# A minibinder against a Nocardiopsis IS5 family transposase

Target, an IS5 family transposase from Nocardiopsis (possibly a single domain): MRETTVLLAEQAPTLEQGLCRARRKGWEYVIVDVTLISCDRVAADCPFYSGKHKKHGMNVQVVAAPDGEPLWTSWSLLGSVHDTRAARVWKIAERIKAPGLLGLGDKGYVGLSEVVFCPFKGRGKPQWKKDVNSEHAQLRSPRERAFAQIKNWDVLRRLRCCPHRVGEITRAVLVLQLREAG

Starting binder, 71 residues: MPRKFRFKRRHALFLIRLTIRARRAFANGGNGVEEARRLFRRLQRKYGFSEEEAEEMEAAFEELLRELEAQ

In silico complex, binder last:
């Protein structure tokens, strides 16, 4: 059982393979975000706690297509790791830049890279910035589908008490999700 | 008079691309403003905006350039 999960996780696409698929489809951007895979079991401690989600769990970065298809999931990091730091661990911005794509990120990615656009900040924004922010949010909305599709798999629900395997299992789920959608 | 022009998806994508490239041009030094204006004109032709659309986006982009110069 565990050997099968590891073998599937090893077959998960690399970020480069996911981005190549996006380029072949003619897309200009990808959505960068994070999902927390909950673990509410043995030790509800600071290392697993995500202040952003106000939950304990493991941080998994997700790159999604404009249509909501998950293209790539990272291995897991502790839930206490901030979005921008996690993205730097996996070098997401550099890898998105290489094939000439743009990234759309939420405010948690501010300062990550010039190729990852985050909403304009500040009080009293001119209307054109508000319009861009509104469209940016709409362009990112399909990522909710990617998260739901991954989290709907029963194996992730049953492993809430196994935080050390979250990254492996999430990547195995990605393989199964992509085969079912294909 | 109320402003009727509203930036839609294609306008937002255009401005997002320009914002990213303008930030890079300024970070690399040199004549960042002129490089950014050249990029605007090149991308404007590629996207095929009307004159009215282009005027509104140019005004927004010039405001952005002033902000980048102030940094």
């Amino acid at each position: 059982m565990r050997e099968t999960t590891v073998l599937l996780a090893e077959q998960a696409p690399t970020l480069e393979q996911g981005l190549c698929r996006a380029r072949r489809k003619g897309w200009e951007y990808v959505i960068v975000d994070v999902t927390l895979i909950s673990c509410d079991r043995v030790a509800a401690d600071c290392p697993f706690y995500s202040g952003k989600h106000k939950k304990h769990g493991m941080n998994v970065q997700v790159v999604a297509a404009p249509d909501g298809e998950p293209l790539w999931t990272s291995w897991s990091l502790l839930g206490s790791v901030h979005d921008t730091r996690a993205a730097r661990v996996w070098k997401i911005a550099e890898r998105i830049k290489a094939p000439g794509l743009l990234g759309l990120g939420d405010k948690g990615y501010v300062g990550l890279s010039e190729v990852v656009f985050c909403p304009f900040k500040g009080r009293g924004k001119p209307q054109w910035k508000k319009d861009v922010n509104s469209e940016h949010a709409q362009l990112r909305s399909p990522r909710e589908r990617a998260f739901a599709q991954i989290k709907n798999w029963d194996v992730l629900r049953r492993l809430r008490c196994c935080p050390h395997r979250v990254g492996e299992i999430t990547r195995a789920v990605l393989v199964l999700q992509l085969r079912e959608a294909g | 008079m109320p402003r009727k022009f509203r930036f839609k998806r294609r306008h937002a994508l255009f401005l997002i691309r320009l914002t990213i490239r303008a930030r890079r041009a300024f970070a690399n030094g040199g004549n960042g403003v002129e490089e950014a204006r050249r990029l605007f004109r090149r991308l404007q032709r590629k996207y095929g905006f009307s004159e009215e659309e282009a005027e509104e986006m140019e005004a927004a982009f010039e405001e952005l350039l002033r902000e980048l110069e102030a940094q």

Binder helix 1 lay across a largely hydrophobic target surface formed by Y29, L102, L104, F117, F120, V132 and L139, with target E28, K97, E114 and E135 around it. The binder's N-terminal loop and helix 3 met the target helix carrying W128, K129 and D131.

Nothing here was measured: the structures were predicted, and every statement about binding was inferred from them. A script made each design by mutating the template, meaning the best binder up to that point. Mutations always refer to the binder.

## Around target W128 and E114

The first design carried F7→V. In the N-terminal loop, F7 had rested against target W128 and D131, with a backbone hydrogen bond to D131. The design scored level with the template, which was retained. V7 kept these contacts, although binder E63 stopped packing against W128. An aromatic ring seemed unnecessary here, and a backbone bond does not require a particular side chain.

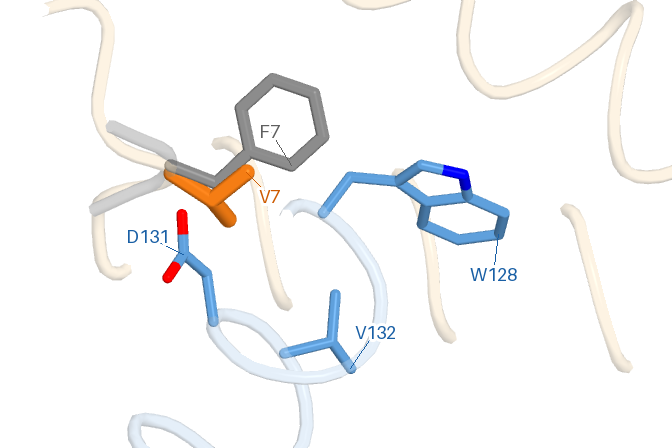
F7→V beside target W128, D131 and V132, with the old side chain in gray, the new one in orange and target residues in blue. The close-ups each come from a single predicted structure, whose polar contacts are dashed; the text counts only contacts that most of the models share.

E63→Q removed a charge from helix 3, where the glutamate had leaned on target P126 and W128 and hydrogen-bonded to the latter. The mutation was predicted to be harmless, but was not adopted. Q63 lost the packing against W128 while keeping the P126 contact and the hydrogen bond, suggesting that a neutral amide could do the acid's job.

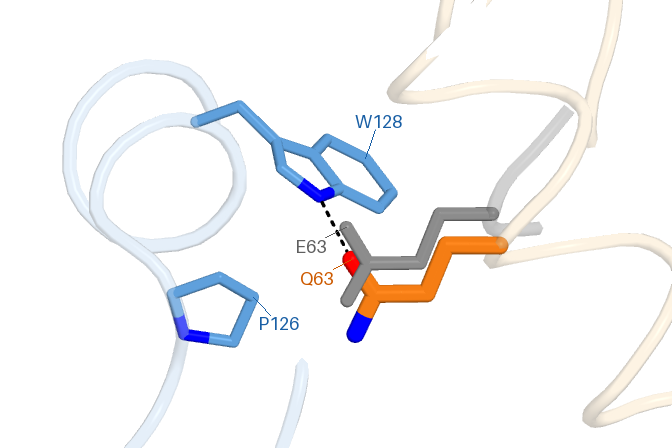
E63→Q with target P126 and W128.

Next came R9→S, R24→Q, A60→Y and E63→Y together. R9 had hydrogen-bonded to target Y29 and touched L139, R24 had formed a salt bridge with target E114, and A60 and E63 had both met target W128. This design scored far below the template and could not be placed reliably on the target. Shortening R9 or crowding W128 with tyrosines could have been responsible, but the effects were not separable.

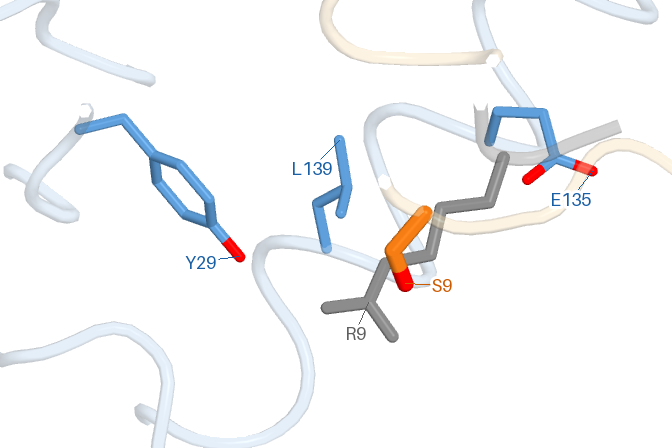
R9→S with target Y29, E135 and L139.

R24→K altered the helix 1 residue that paired with target E114 while sitting near the like charge of target K97. The modelled interaction was essentially unchanged, and the template stayed. K24 kept the salt bridge, lay against E114 and remained close to K97, so lysine apparently offered the same balance of attraction and repulsion.

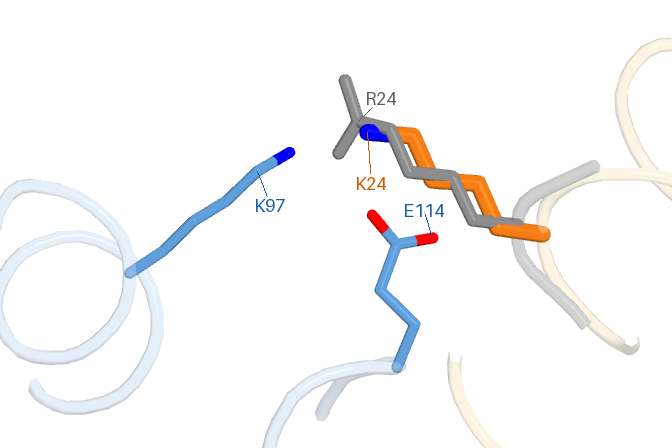
R24→K with target K97 and E114.

L64→A shortened a helix 3 leucine that had only grazed target W128. The modelled interaction got much weaker, and no dependable binding pose emerged. So light a contact does not explain the loss. The leucine may instead have supported the binder's own helical packing.

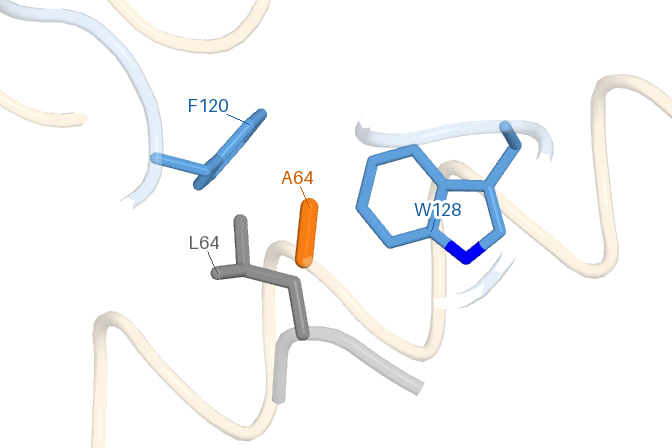
L64→A with target F120 and W128.

## Helix 1 and its flanking contacts

Another design combined K8→R, A12→I, L13→N and I16→L. K8 had brushed target E135 and A12 had sat against it, while L13 had covered target Y29 and L139, and I16 had met target L104, F117 and V132. The set was predicted to be very harmful, leaving the binder's position uncertain. A polar asparagine on a hydrophobic face, extra bulk at position 12 and altered branching at 16 were all plausible causes.

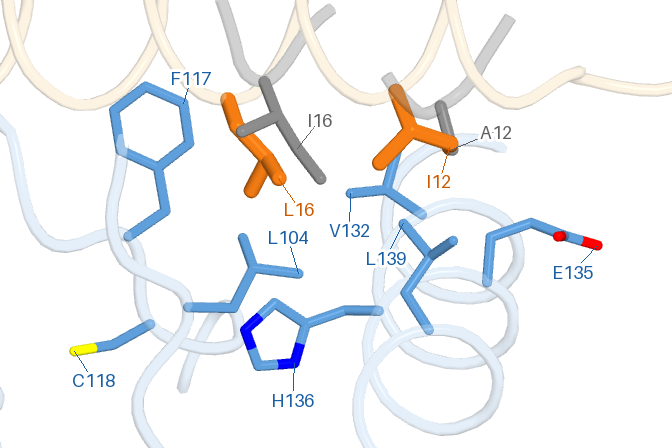
I16→L and A12→I with target L104, F117, V132, E135, H136 and L139.

F7→I, R24→Q, F26→R and A60→I were tried together. F7 had contacted target W128 and D131, R24 target E114 and A60 target W128, while F26 had no lasting partner on the target. The design scored about even with the template and did not replace it.

I7 kept its packing without the backbone hydrogen bond, I60 met W128, and R26 stayed out of the interface. Q24 lay against target E114 and V115. Binder R23 gained contact with E114 as I20 lost it, and binder L15 left target V132. The salt bridge at position 24 appeared dispensable, perhaps because removing that charge also relieved repulsion from target K97.

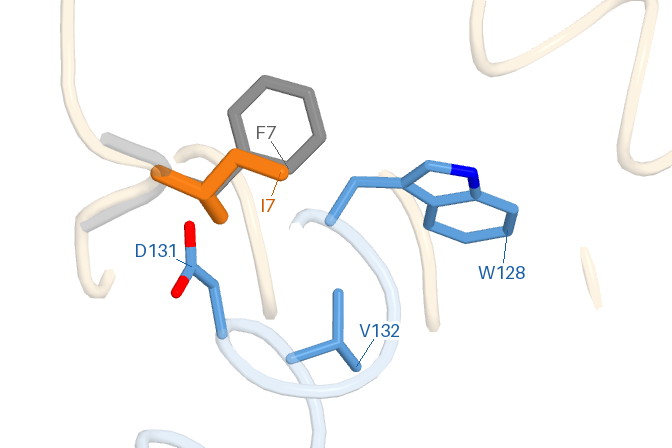
F7→I with target W128, D131 and V132.

R23→A trimmed a helix 1 arginine that had made only glancing contact with target F117 and F120. The result fell far below the template. A23 had no persistent target contact, though the small amount of lost packing hardly accounted for the drop. A long, positive side chain may have helped through its general attraction to nearby target E114 or by stabilizing the binder.

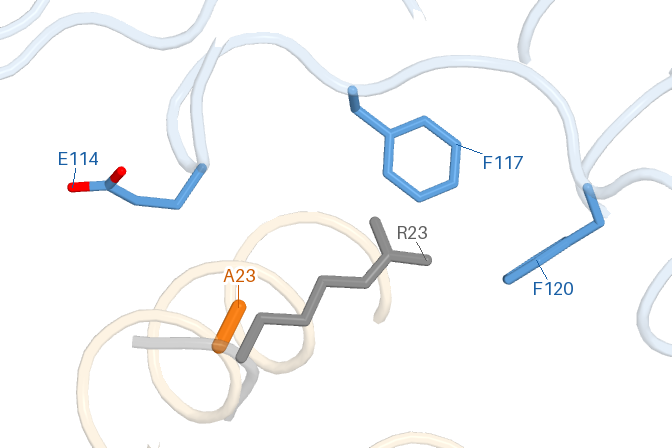
R23→A with target E114, F117 and F120.

The following design carried R6→K, F7→I, R24→Q and A59→E. R6 had skimmed target D131, F7 had engaged target D131 and W128, R24 had paired with target E114, and A59 had made no regular contact. These mutations were predicted to be neutral together, so the template stood. I7 now touched only D131, Q24 rested on E114, and neither K6 nor E59 held on to the target. Again, the ring at position 7 and the charge at 24 seemed optional.

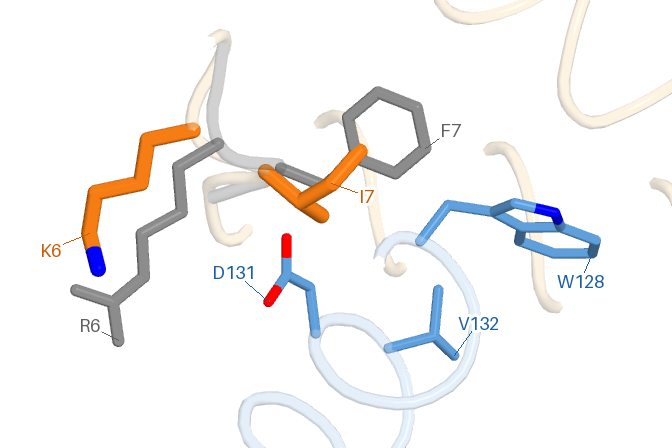
F7→I and R6→K with target W128, D131 and V132.

I20→A removed bulk from helix 1 where it had pressed against target L102, E114 and V115. The modelled interaction got stronger, and this design became the template. A20 only brushed L102 and E114, while binder R24 gained packing against E114. Isoleucine may have been too large beside this partly charged edge, with alanine letting the helix settle better. Alanine also favors helix formation more than isoleucine does.

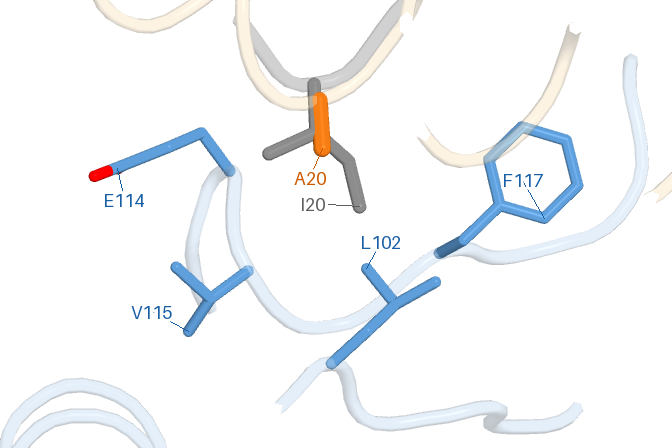
I20→A with target L102, E114, V115 and F117.

## The rim and the hydrophobic face

With A20 in place, the next design added K8→H, R24→K, Y47→W and L64→S. K8 had lightly touched target E135, Y47 target E28, and L64 target F120 and W128. R24 had lain against target E114, near K97. The design scored well below the template.

H8 and W47 kept their faint contacts, S64 met W128, and K24 lost the E114 packing while staying near K97. Since R24→K alone had been harmless on the earlier template and L64→A very harmful, losing the leucine was the leading suspect, though this design did not isolate it.

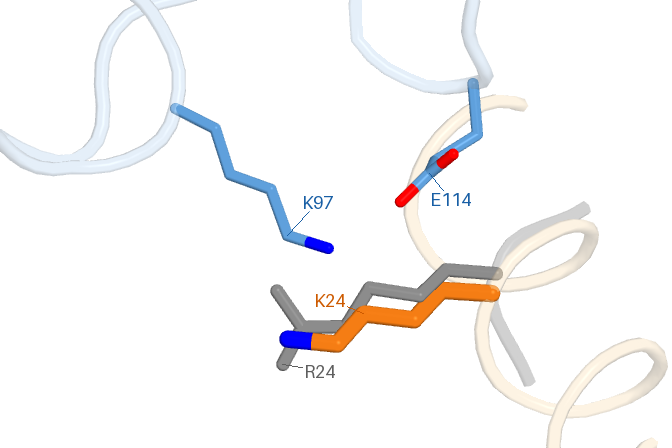
R24→K with target K97 and E114.

R6→N, F7→M, R23→K and E67→R came as a group. R6 and F7 had met target D131, with F7 also on W128. R23 had grazed target E114, F117 and F120, and E67 had formed a salt bridge with target K129. The modelled interaction became far weaker, with no trustworthy pose. The charge reversal at position 67 would have set arginine against a lysine, a plausible but unproven cause.

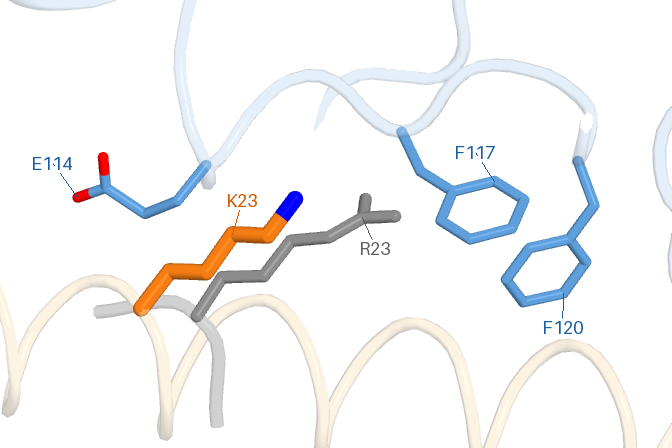
R23→K, laid onto the template's pose, with target E114, F117 and F120.

A further design brought together R3→A, L15→D, I16→L and K46→F. L15 had nestled against target W128 and V132, and I16 against target F117, V132 and H136. K46 had just reached target E28, while R3 had no stable contact. The combination was predicted to be severely harmful, and the binder found no well-defined placement. Burying aspartate against nonpolar side chains is costly, which made L15→D a likely contributor, although I16→L could also have mattered.

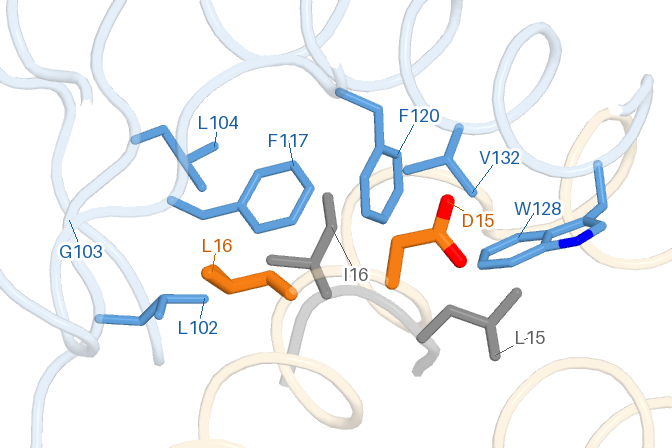
I16→L and L15→D, laid onto the template's pose, with target L102, L104, F117, F120, W128 and V132.

F7→H, I16→V, R24→A and E67→D changed residues that had met, respectively, target W128 and D131, the F117/V132/H136 patch, E114 and K129. This design landed far below the template.

H7 lost steady contact, V16 reached only F117, and binder L13 came off target L139. A24 still touched E114 and D67 kept the salt bridge. New contacts from binder T19 to target F120 and binder E63 to target P126 evidently did not compensate. The loss may have come from poorer hydrophobic coverage at positions 7 and 16.

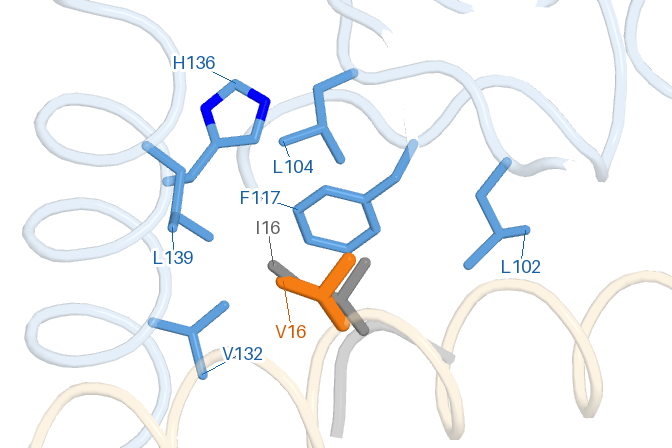
I16→V with target L102, L104, F117, V132, H136 and L139.

R3→V, A12→F, R17→K and R24→K were introduced next. A12 had sat against target V132 and E135, R17 had formed a salt bridge with target E28, and R24 had leaned on target E114. R3 had been free of lasting contacts. The modelled interaction weakened sharply.

F12 spread across target L104, F117, V132, E135, H136 and L139. K17 kept the salt bridge, K24 only skimmed E114, and V3 stayed unengaged. Binder R23 and L64 gained packing, but binder F7 lost its backbone bond, L13 left target L139 and L15 left target W128. The large ring may have wedged the helix out of position, gaining contacts at its neighbors' expense.

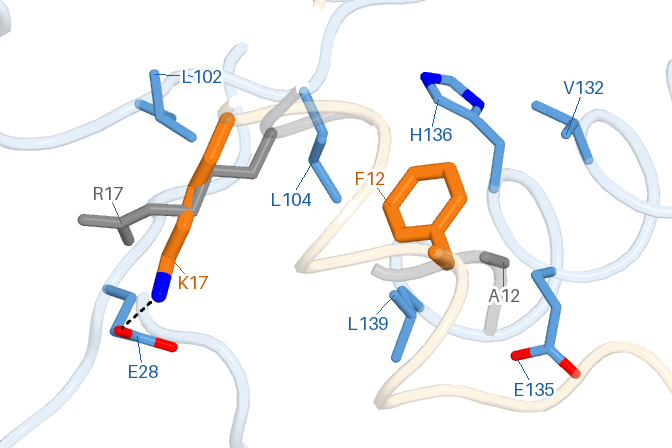
A12→F and R17→K with target E28, L102, L104, V132, E135, H136 and L139.

R6→L, F7→K, L13→S and A60→E formed another set. R6 had brushed target D131, F7 had met target D131 and W128, L13 had covered target Y29 and L139, and A60 had touched W128. The design scored far below the template.

L6 and K7 had no steady partners, E60 stayed against W128, and S13 hydrogen-bonded to target E135 instead of covering the hydrophobic patch. Binder R9 left L139, while binder I16 and R24 gained contact with target E135 and K97, respectively. The helix seemed to have shifted, with polar contacts making a poor substitute for nonpolar packing.

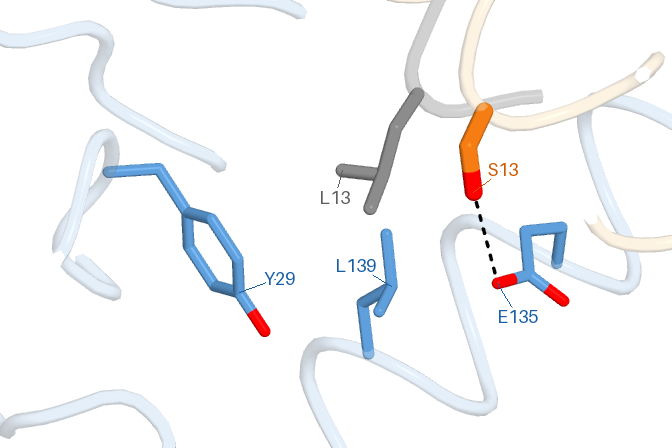
L13→S with target Y29, E135 and L139.

K8→G, T19→H, R23→K and A60→I were also combined. K8 had grazed target E135, T19 had rested on target F117, R23 had skimmed target E114, F117 and F120, and A60 had met target W128. The set was predicted to be helpful, and the design became the template.

H19 lay against F120 and I60 against W128, while G8 remained marginal and K23 had no persistent contact. Binder F7 gained E135 but lost W128 and its backbone bond to target D131, and binder A12 left target V132. Binder R17 added a hydrogen bond to the backbone of target E28, and A20 settled against E114. Histidine and isoleucine may have suited their aromatic partners, and glycine may have freed the loop, but no single mutation could be credited.

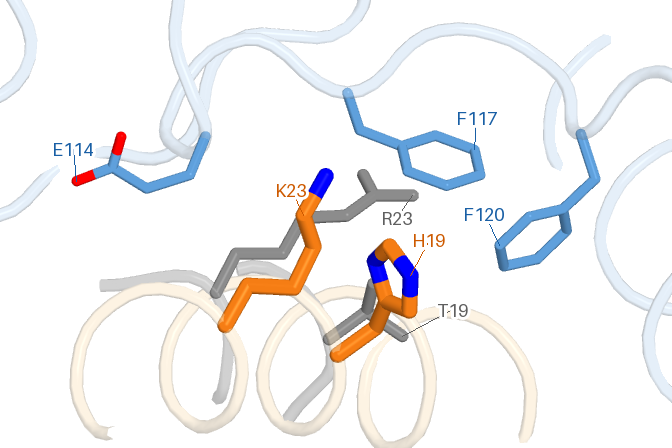
T19→H and R23→K with target E114, F117 and F120.

## The complex and the target's preferences

That design was the best overall, carrying I20→A together with K8→G, T19→H, R23→K and A60→I. It scored above the starting binder and had a confidently predicted interface, which included salt bridges from binder R3 to target D131 and binder K46 to target E28.

Final binder: MPRKFRFGRRHALFLIRLHARAKRAFANGGNGVEEARRLFRRLQRKYGFSEEEAEEMEAIFEELLRELEAQ

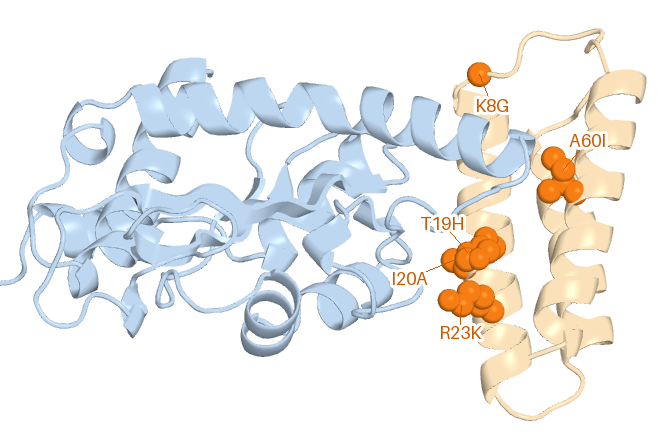
The final complex, with the target in pale blue, the binder in pale orange and side chains that differ from the start as orange spheres.

The predictions favored a hydrophobic face on helix 1, with L13 on target Y29 and L139, L15 on target W128 and V132, and I16 on target L102, F117 and V132. Beside these, they favored small residues at binder positions 12 and 20, although only position 20 was tested alone. The best design also placed H19 on target F120 and I60 on target W128, with R17 facing target E28 and E67 facing target K129.

Binder L64 and a long, basic residue at position 23 appeared worth keeping despite little direct contact, as alanine at either was predicted to be very harmful. Position 7 accepted valine or isoleucine, position 24 lysine or glutamine, and position 63 glutamine. On the less certain evidence of combined mutations, the predictions argued against polar residues at 13 and 15, bulk at 12, replacing I16, and a positive charge opposite target K129.